Minibinder variants against SUS1

The target is the transcription and mRNA export factor SUS1 from Mycosarcoma maydis. Its site is a long, mostly helical surface, where leucines and aromatic residues mix with charged and polar side chains. No experimental measurements are involved: all structures and binding effects are computed predictions.

Target sequence: MEEGELSTGAAAGGGDELYNALHQRLVASGEWQRLLILLRRMLDESGWESEFQAYATTKAKQQPVLSVPDLIDVLTPHAQDTLPAHVRAHLLDKLTNFLDRNLEDA

Starting binder, 67 residues: MTQEEIDKMTPEELLKELKSILKNSAGTKEGKRLKKMILATLLFKQLVADYMVFFPNYELPGKGIIN

This is the structural model for those sequences.
């Protein structure tokens, strides 16, 4: 993991460094937590969790040995694929606005 | 590339594409547009991944809720 140094105009091949710097800025400012809470709230309001819990239960029953990290690995692509379009669009819009404010010199 | 195409890519594929854009087309209007789209999508995929760790309660057979 790259350290907290933010480098605009990162060297060629520095995509990981740019991504990590932007992610750390969101975390350090408290915005990442606010976005997580927003995501949770929008998913709760949409009723998404009911389908997700049914899928998660089915996948957990399919594991010969229970492993929460392995279960999360199976469930995460499903969660990303099934998010309601309005939730995805709203969160992408907020992240894009953050990038518009923070990426102009990158 | 369209947002729909980017949404279907894995984070590893997106980072590879970002690296290519930074190396080859960073100063172009299209390169700047794609850079933003890819970064926003990478951040969003990570946000969902973090959500999966922190917020859902996992009801497992015989175990109750695990988080």
């Amino acid at each position: 993991m790259e350290e907290g140094e933010l480098s605009t105009g990162a060297a060629a091949g520095g995509g990981d460094e740019l991504y990590n710097a932007l992610h750390q800025r969101l975390v350090a400012s408290g915005e990442w937590q606010r976005l997580l809470i927003l995501l949770r709230r929008m998913l709760d309001e949409s009723g998404w969790e009911s389908e997700f819990q049914a899928y998660a239960t089915t996948k957990a029953k399919q594991q010969p040995v229970l492993s929460v990290p392995d279960l999360i690995d199976v469930l995460t692509p499903h969660a990303q694929d099934t998010l309601p379009a309005h939730v995805r669009a709203h969160l992408l819009d907020k992240l894009t606005n953050f990038l518009d404010r923070n990426l102009e010199d990158a | 590339m369209t947002q729909e195409e980017i949404d279907k890519m894995t984070p590893e594929e997106l980072l590879k594409e970002l690296k290519s854009i930074l190396k080859n087309s960073a100063g172009t209007k299209e390169g700047k547009r794609l850079k933003k789209m890819i970064l926003a999508t990478l951040l969003f995929k990570q946000l969902v991944a973090d959500y999966m760790v922190f917020f859902p309660n996992y009801e497992l057979p015989g175990k109750g809720i695990i988080n």

Mutant 1. I'd call L15F, K19R, F44L and F54Y together a predicted winner for binding. On binder helix 2, Phe15 rests against target Asp16 and Tyr19, where leucine only grazed Asp16, and Arg19 adds a salt bridge to that aspartate. On helix 3, Leu44 keeps target Leu83, Arg88, Leu91 and Leu92 but gives up Leu95, while position 54 still has no stable partner. The helix 2 contacts may explain the gain, though no swap is isolated. All four carry forward in the current lead.

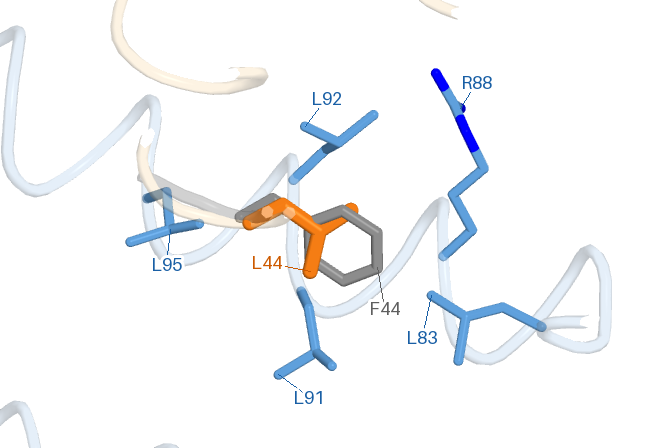
F44L, with the old side chain gray, the new one orange, and target Leu83, Arg88, Leu91, Leu92 and Leu95 blue. Here and below, any dashes link polar atoms that lie close in one sampled model; only those that persist from model to model count as bonds in the text.

Mutant 2. As a result of N57H, predicted affinity increases slightly. Asn57, on binder helix 3, only brushes target Glu49 and Gln53, and histidine makes no lasting contact, so the contacts do not explain the gain. The swap is kept.

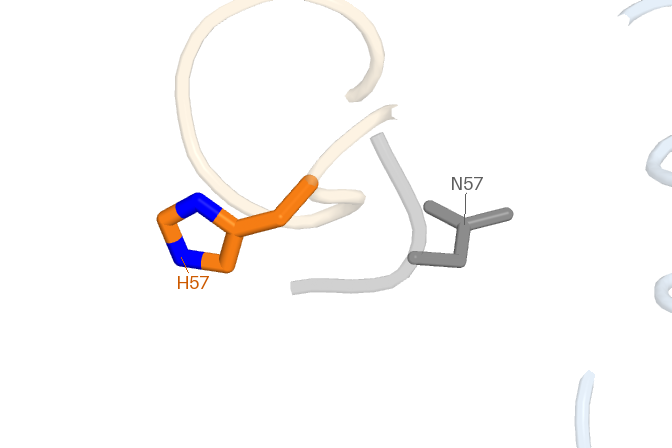
N57H, with the old binder overlaid on the new pose and no target residue near enough to draw.

Mutant 3. The expected consequence of F15Y is slightly weakened binding. Either ring lies against target Asp16 and Tyr19, and binder Tyr51 and Tyr54 even gain hydrogen bonds, leaving the small loss unexplained. The current lead keeps Phe15.

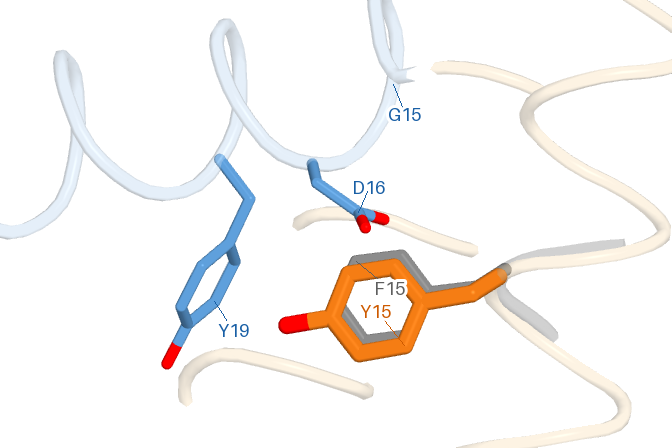
F15Y beside target Gly15, Asp16 and Tyr19.

Mutant 4. Introduced into the current lead, P56V produces a slight gain in predicted binding. Proline has no stable partner, whereas valine meets target Ile72, as binder Val53 now does too. Nearby binder aromatics rearrange, with Tyr54 taking over target Arg40 from Phe55. Added nonpolar contact may help, as may removing a proline from helix 3. Val56 carries forward.

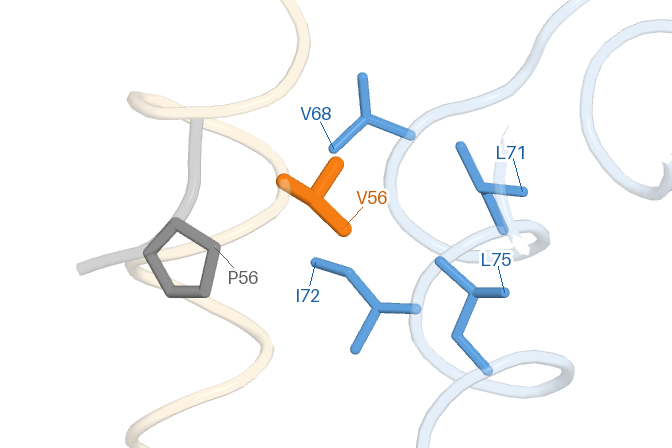
P56V near target Val68, Leu71, Ile72 and Leu75, with the old binder overlaid on the new pose.

Mutant 5. Here K36F, V48Y, Y51L and M52F are examined, and modelled binding is essentially unaffected. Binder position 36 trades its salt bridge with target Asp100 for packing. Tyr48 reaches further and hydrogen bonds to target Trp48 and the Ala79 backbone, while binder Phe52 adds target Ile72. The smaller Leu51 loses target Leu43 and Trp48. These gains and losses along helix 3 may cancel, and the set is not kept.

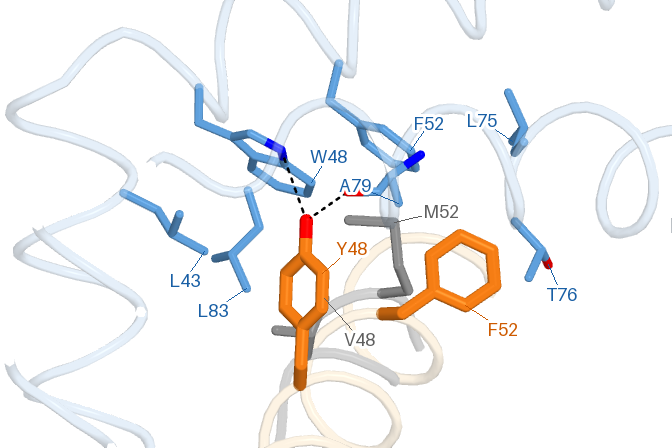
V48Y and M52F among target Leu43, Trp48, Phe52, Leu75, Thr76, Ala79 and Leu83.

Mutant 6. Once Y51F is introduced, the predicted interaction persists much as before. Both rings contact target Leu39, Arg40, Leu43 and Trp48, suggesting that the hydroxyl contributes little. The binder retains Tyr51.

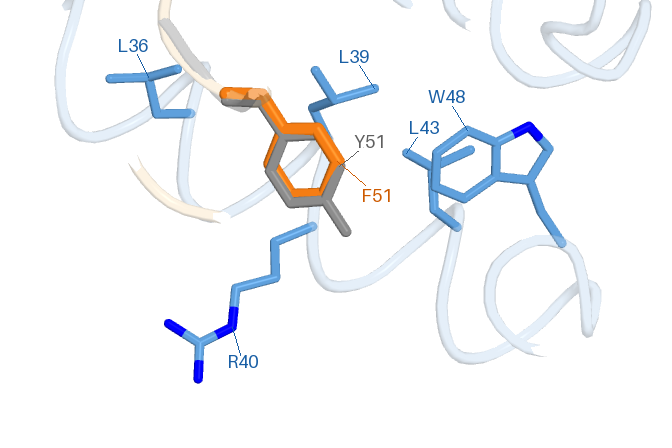
Y51F with target Leu36, Leu39, Arg40, Leu43 and Trp48.

Mutant 7. I'd call L22K, K32N, Y51Q and E59H jointly neutral for predicted binding. Binder positions 22 and 32 make little or no contact either way. Gln51 loses target Leu43 and Trp48 but hydrogen bonds to Arg40. His59 removes a negative charge near target Glu49 and hydrogen bonds to Gln53. The polar gains may offset the lost ring packing, and none of the swaps is kept.

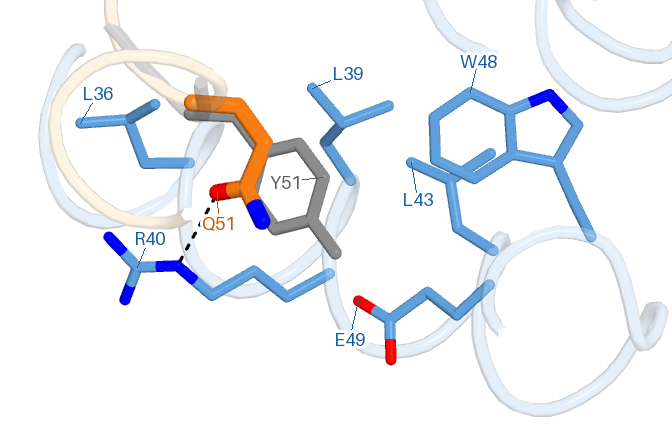
Y51Q near target Leu39, Arg40, Leu43, Trp48 and Glu49.

Mutant 8. As a result of R19H, L47W, V48T and V53W, computed affinity decreases sharply. His19 exchanges the salt bridge to target Asp16 for contact with Ala12, Thr48 loses target Leu83, and Trp53 only grazes target Ile72. Trp47 keeps leucine's target neighbours (Trp32, Leu35, Leu36, Leu39 and Leu91), but binder Leu44 comes away from target Leu83 and Arg88. Bulk at position 47 may displace helix 3, although the blame cannot be assigned to one swap. The current lead stands.

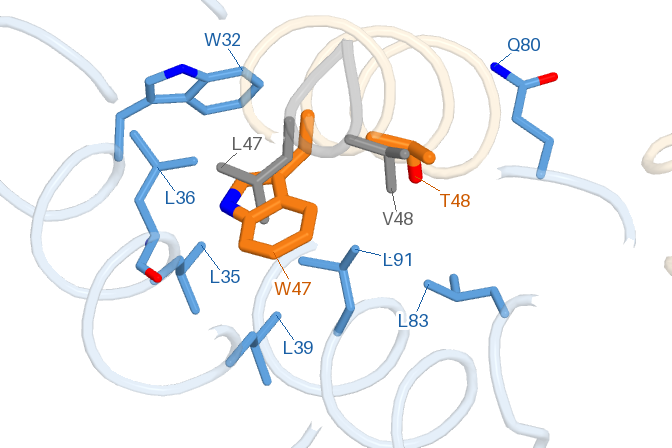
L47W and V48T among target Trp32, Leu35, Leu36, Leu39, Gln80, Leu83 and Leu91.

Mutant 9. The predicted consequence of V53P is preserved binding. Proline touches target Ile72 as valine does, which may be enough here despite its tendency to disturb helices. The binder keeps Val53.

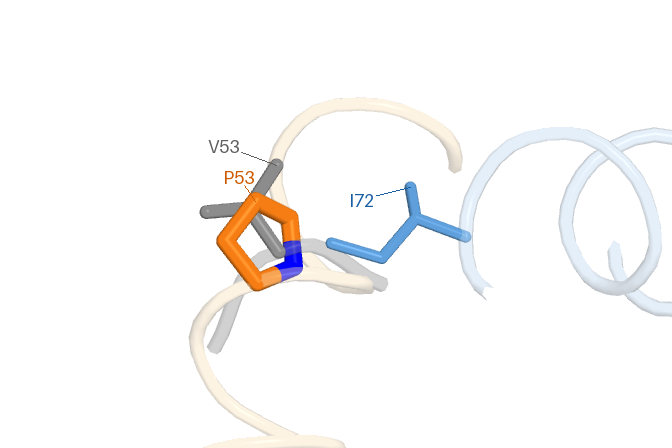
V53P beside target Ile72.

Mutant 10. Introduced into the current lead, L43F produces no net change in modelled binding. On helix 3, the ring keeps leucine's contacts with target Tyr19, His23, Leu26, Trp32 and Leu95, and adds Leu22. This pocket seems to accept extra bulk without rewarding it, and the swap is not kept.

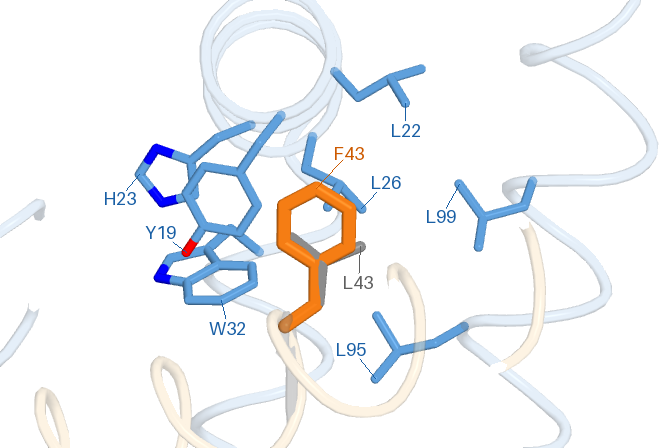
L43F among target Tyr19, Leu22, His23, Leu26, Trp32 and Leu95.

Mutant 11. Here V53I is examined, and predicted binding is about the same. The longer side chain still reaches only target Ile72, while binder Met52 loses target Ala79. Valine stays.

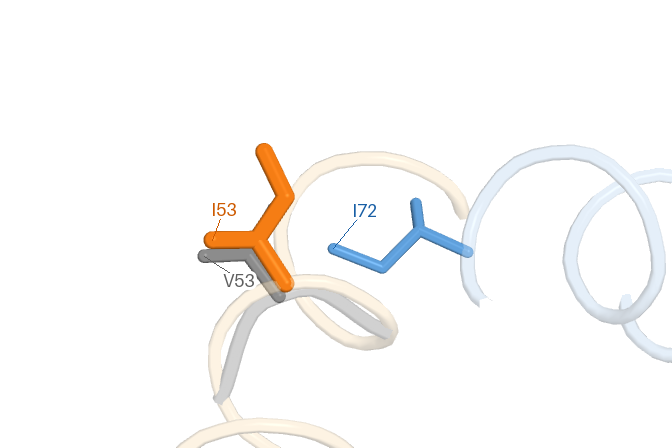
V53I next to target Ile72.

Mutant 12. Once V48I is introduced, the computed interaction holds steady. Isoleucine covers the same target residues as valine (Ala79, Gln80 and Leu83), so its extra carbon finds no new partner. The current lead is unchanged.

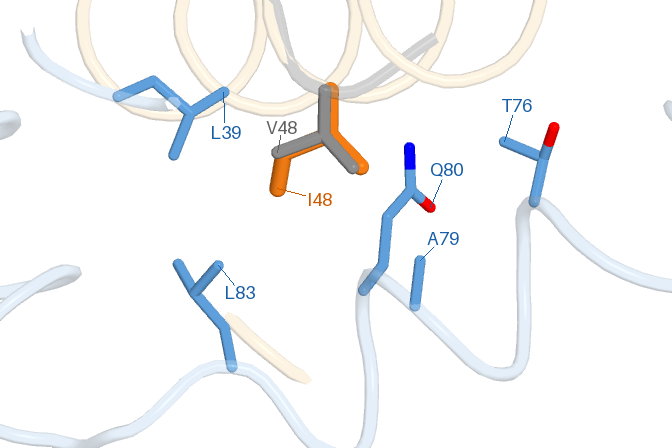
V48I with target Leu39, Thr76, Ala79, Gln80 and Leu83.

Mutant 13. I'd call L22Q neutral for predicted binding. On binder helix 2, leucine skims target Thr8, Gly14 and Gly15, whereas glutamine hydrogen bonds to the target backbone at Ala12. Such a peripheral bond may merely replace one to water. The swap is not kept.

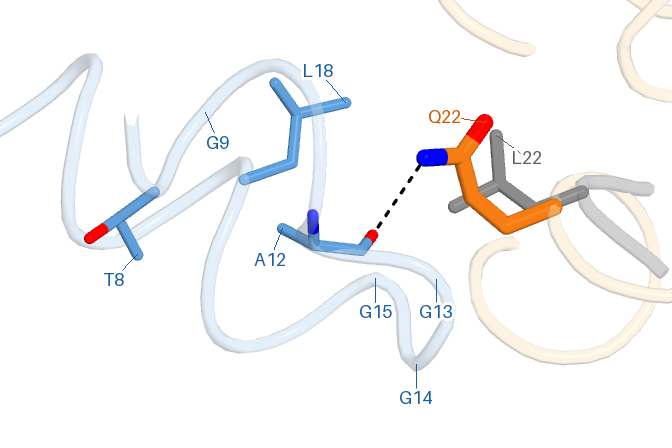
L22Q near target Thr8, Ala12, Gly14, Gly15 and Leu18.

Mutant 14. With D7E, L43F, A49K and H57G, expected affinity holds. Glu7, on binder helix 1, preserves aspartate's salt bridge to target Arg88, and Phe43 again adds target Leu22. Lys49 settles against target Thr76, while Gly57 loses the contact with target Val68 that histidine makes in the current lead. These changes may be minor or offsetting, and none carries forward.

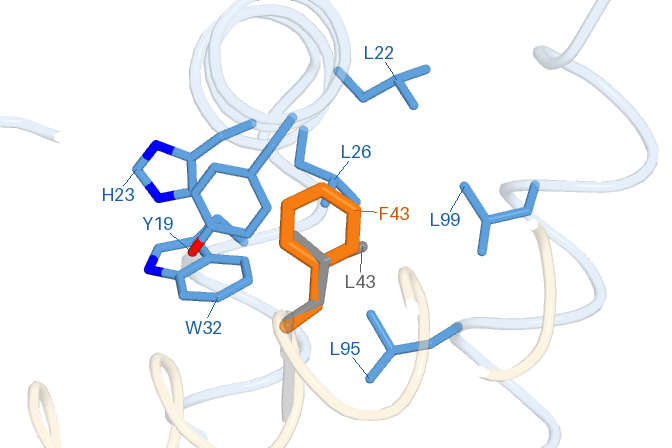
L43F with target Tyr19, Leu22, His23, Leu26, Trp32, Leu95 and Leu99.

Mutant 15. The modelled consequence of A49K alone is preserved binding. Alanine scarcely reaches target Thr76 and Gln80, and lysine's fuller contact with Thr76 apparently adds little. The binder keeps Ala49.

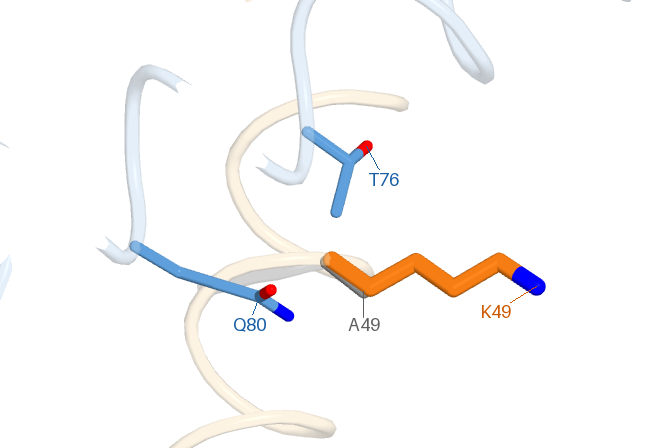
A49K beside target Thr76 and Gln80.

Mutant 16. Introduced into the current lead, L47Y produces a large loss in predicted binding. Tyrosine keeps target Trp32 and Leu35 and adds Leu95, but loses Leu36, Leu39 and Leu91. Binder Leu44 again separates from target Leu83 and Arg88, and binder Lys45 stops packing against target Gln80. Together with mutant 8, this suggests that a large ring bearing a polar group fits this hydrophobic pocket poorly and unsettles the neighbouring turn. Leucine stays.

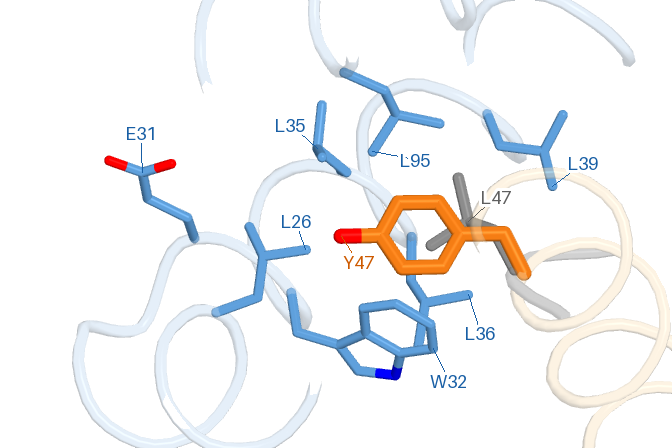
L47Y among target Leu26, Glu31, Trp32, Leu35, Leu36, Leu39 and Leu95.

Mutant 17. Once L43Y is introduced, the predicted interaction persists at about the same strength. Tyrosine retains leucine's partners, adds target Leu22 and hydrogen bonds to the target backbone at Tyr19 and His23. Binder Leu39 meanwhile loses target Leu22 and Leu99, which may cancel the benefit. The swap is not kept.

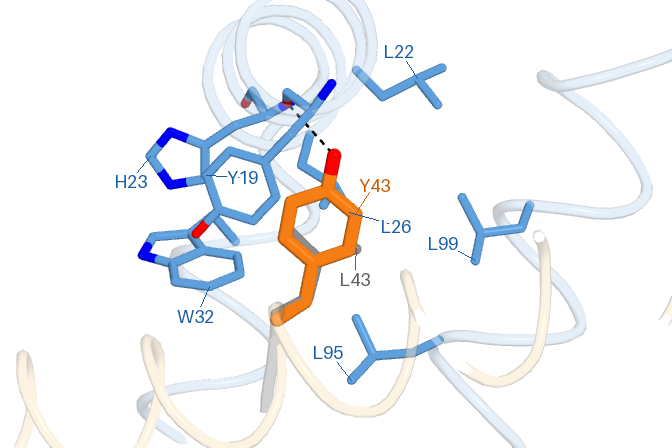
L43Y among target Tyr19, Leu22, His23, Leu26, Trp32, Leu95 and Leu99.

The best design overall is mutant 4, which carries L15F, K19R, F44L, F54Y, P56V and N57H. It is predicted to bind far better than the start, and its interface is modelled with confidence.

Final binder: MTQEEIDKMTPEELFKELRSILKNSAGTKEGKRLKKMILATLLLKQLVADYMVYFVHYELPGKGIIN

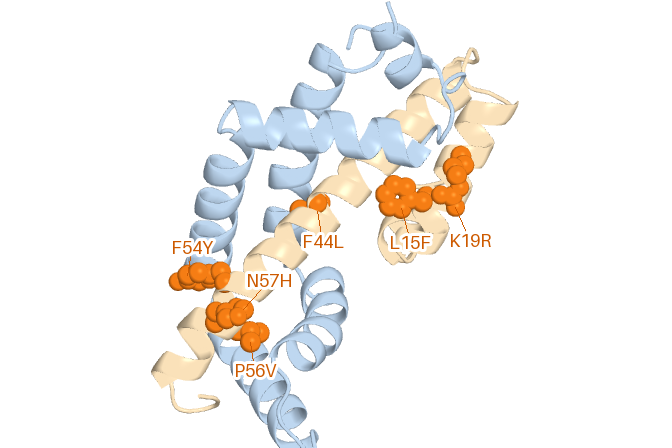
The final complex, with the target pale blue, the binder pale orange and side chains that differ from the start as orange spheres.

The predictions favor a long hydrophobic face on binder helix 3, formed by Leu39, Leu43, Leu44, Leu47, Val48, Tyr51 and Met52. Position 47 appears the most selective of those varied, suiting leucine against target Trp32 and the surrounding leucines. Binder position 43 accepts leucine, phenylalanine or tyrosine, position 48 valine or isoleucine, and position 51 tyrosine or phenylalanine. Valine at 56, reaching target Ile72, and histidine at 57 are each slightly favored.

Around that face, the favored design sets binder Phe15, slightly preferred to tyrosine, against target Tyr19. Binder Asp7, Arg19 and Lys36 pair with the opposite charges of target Arg88, Asp16 and Asp100, respectively. Extra peripheral contacts often bring no predicted benefit. The predictions argue most clearly against tyrosine at binder position 47, and probably tryptophan too, though that is seen only alongside other swaps.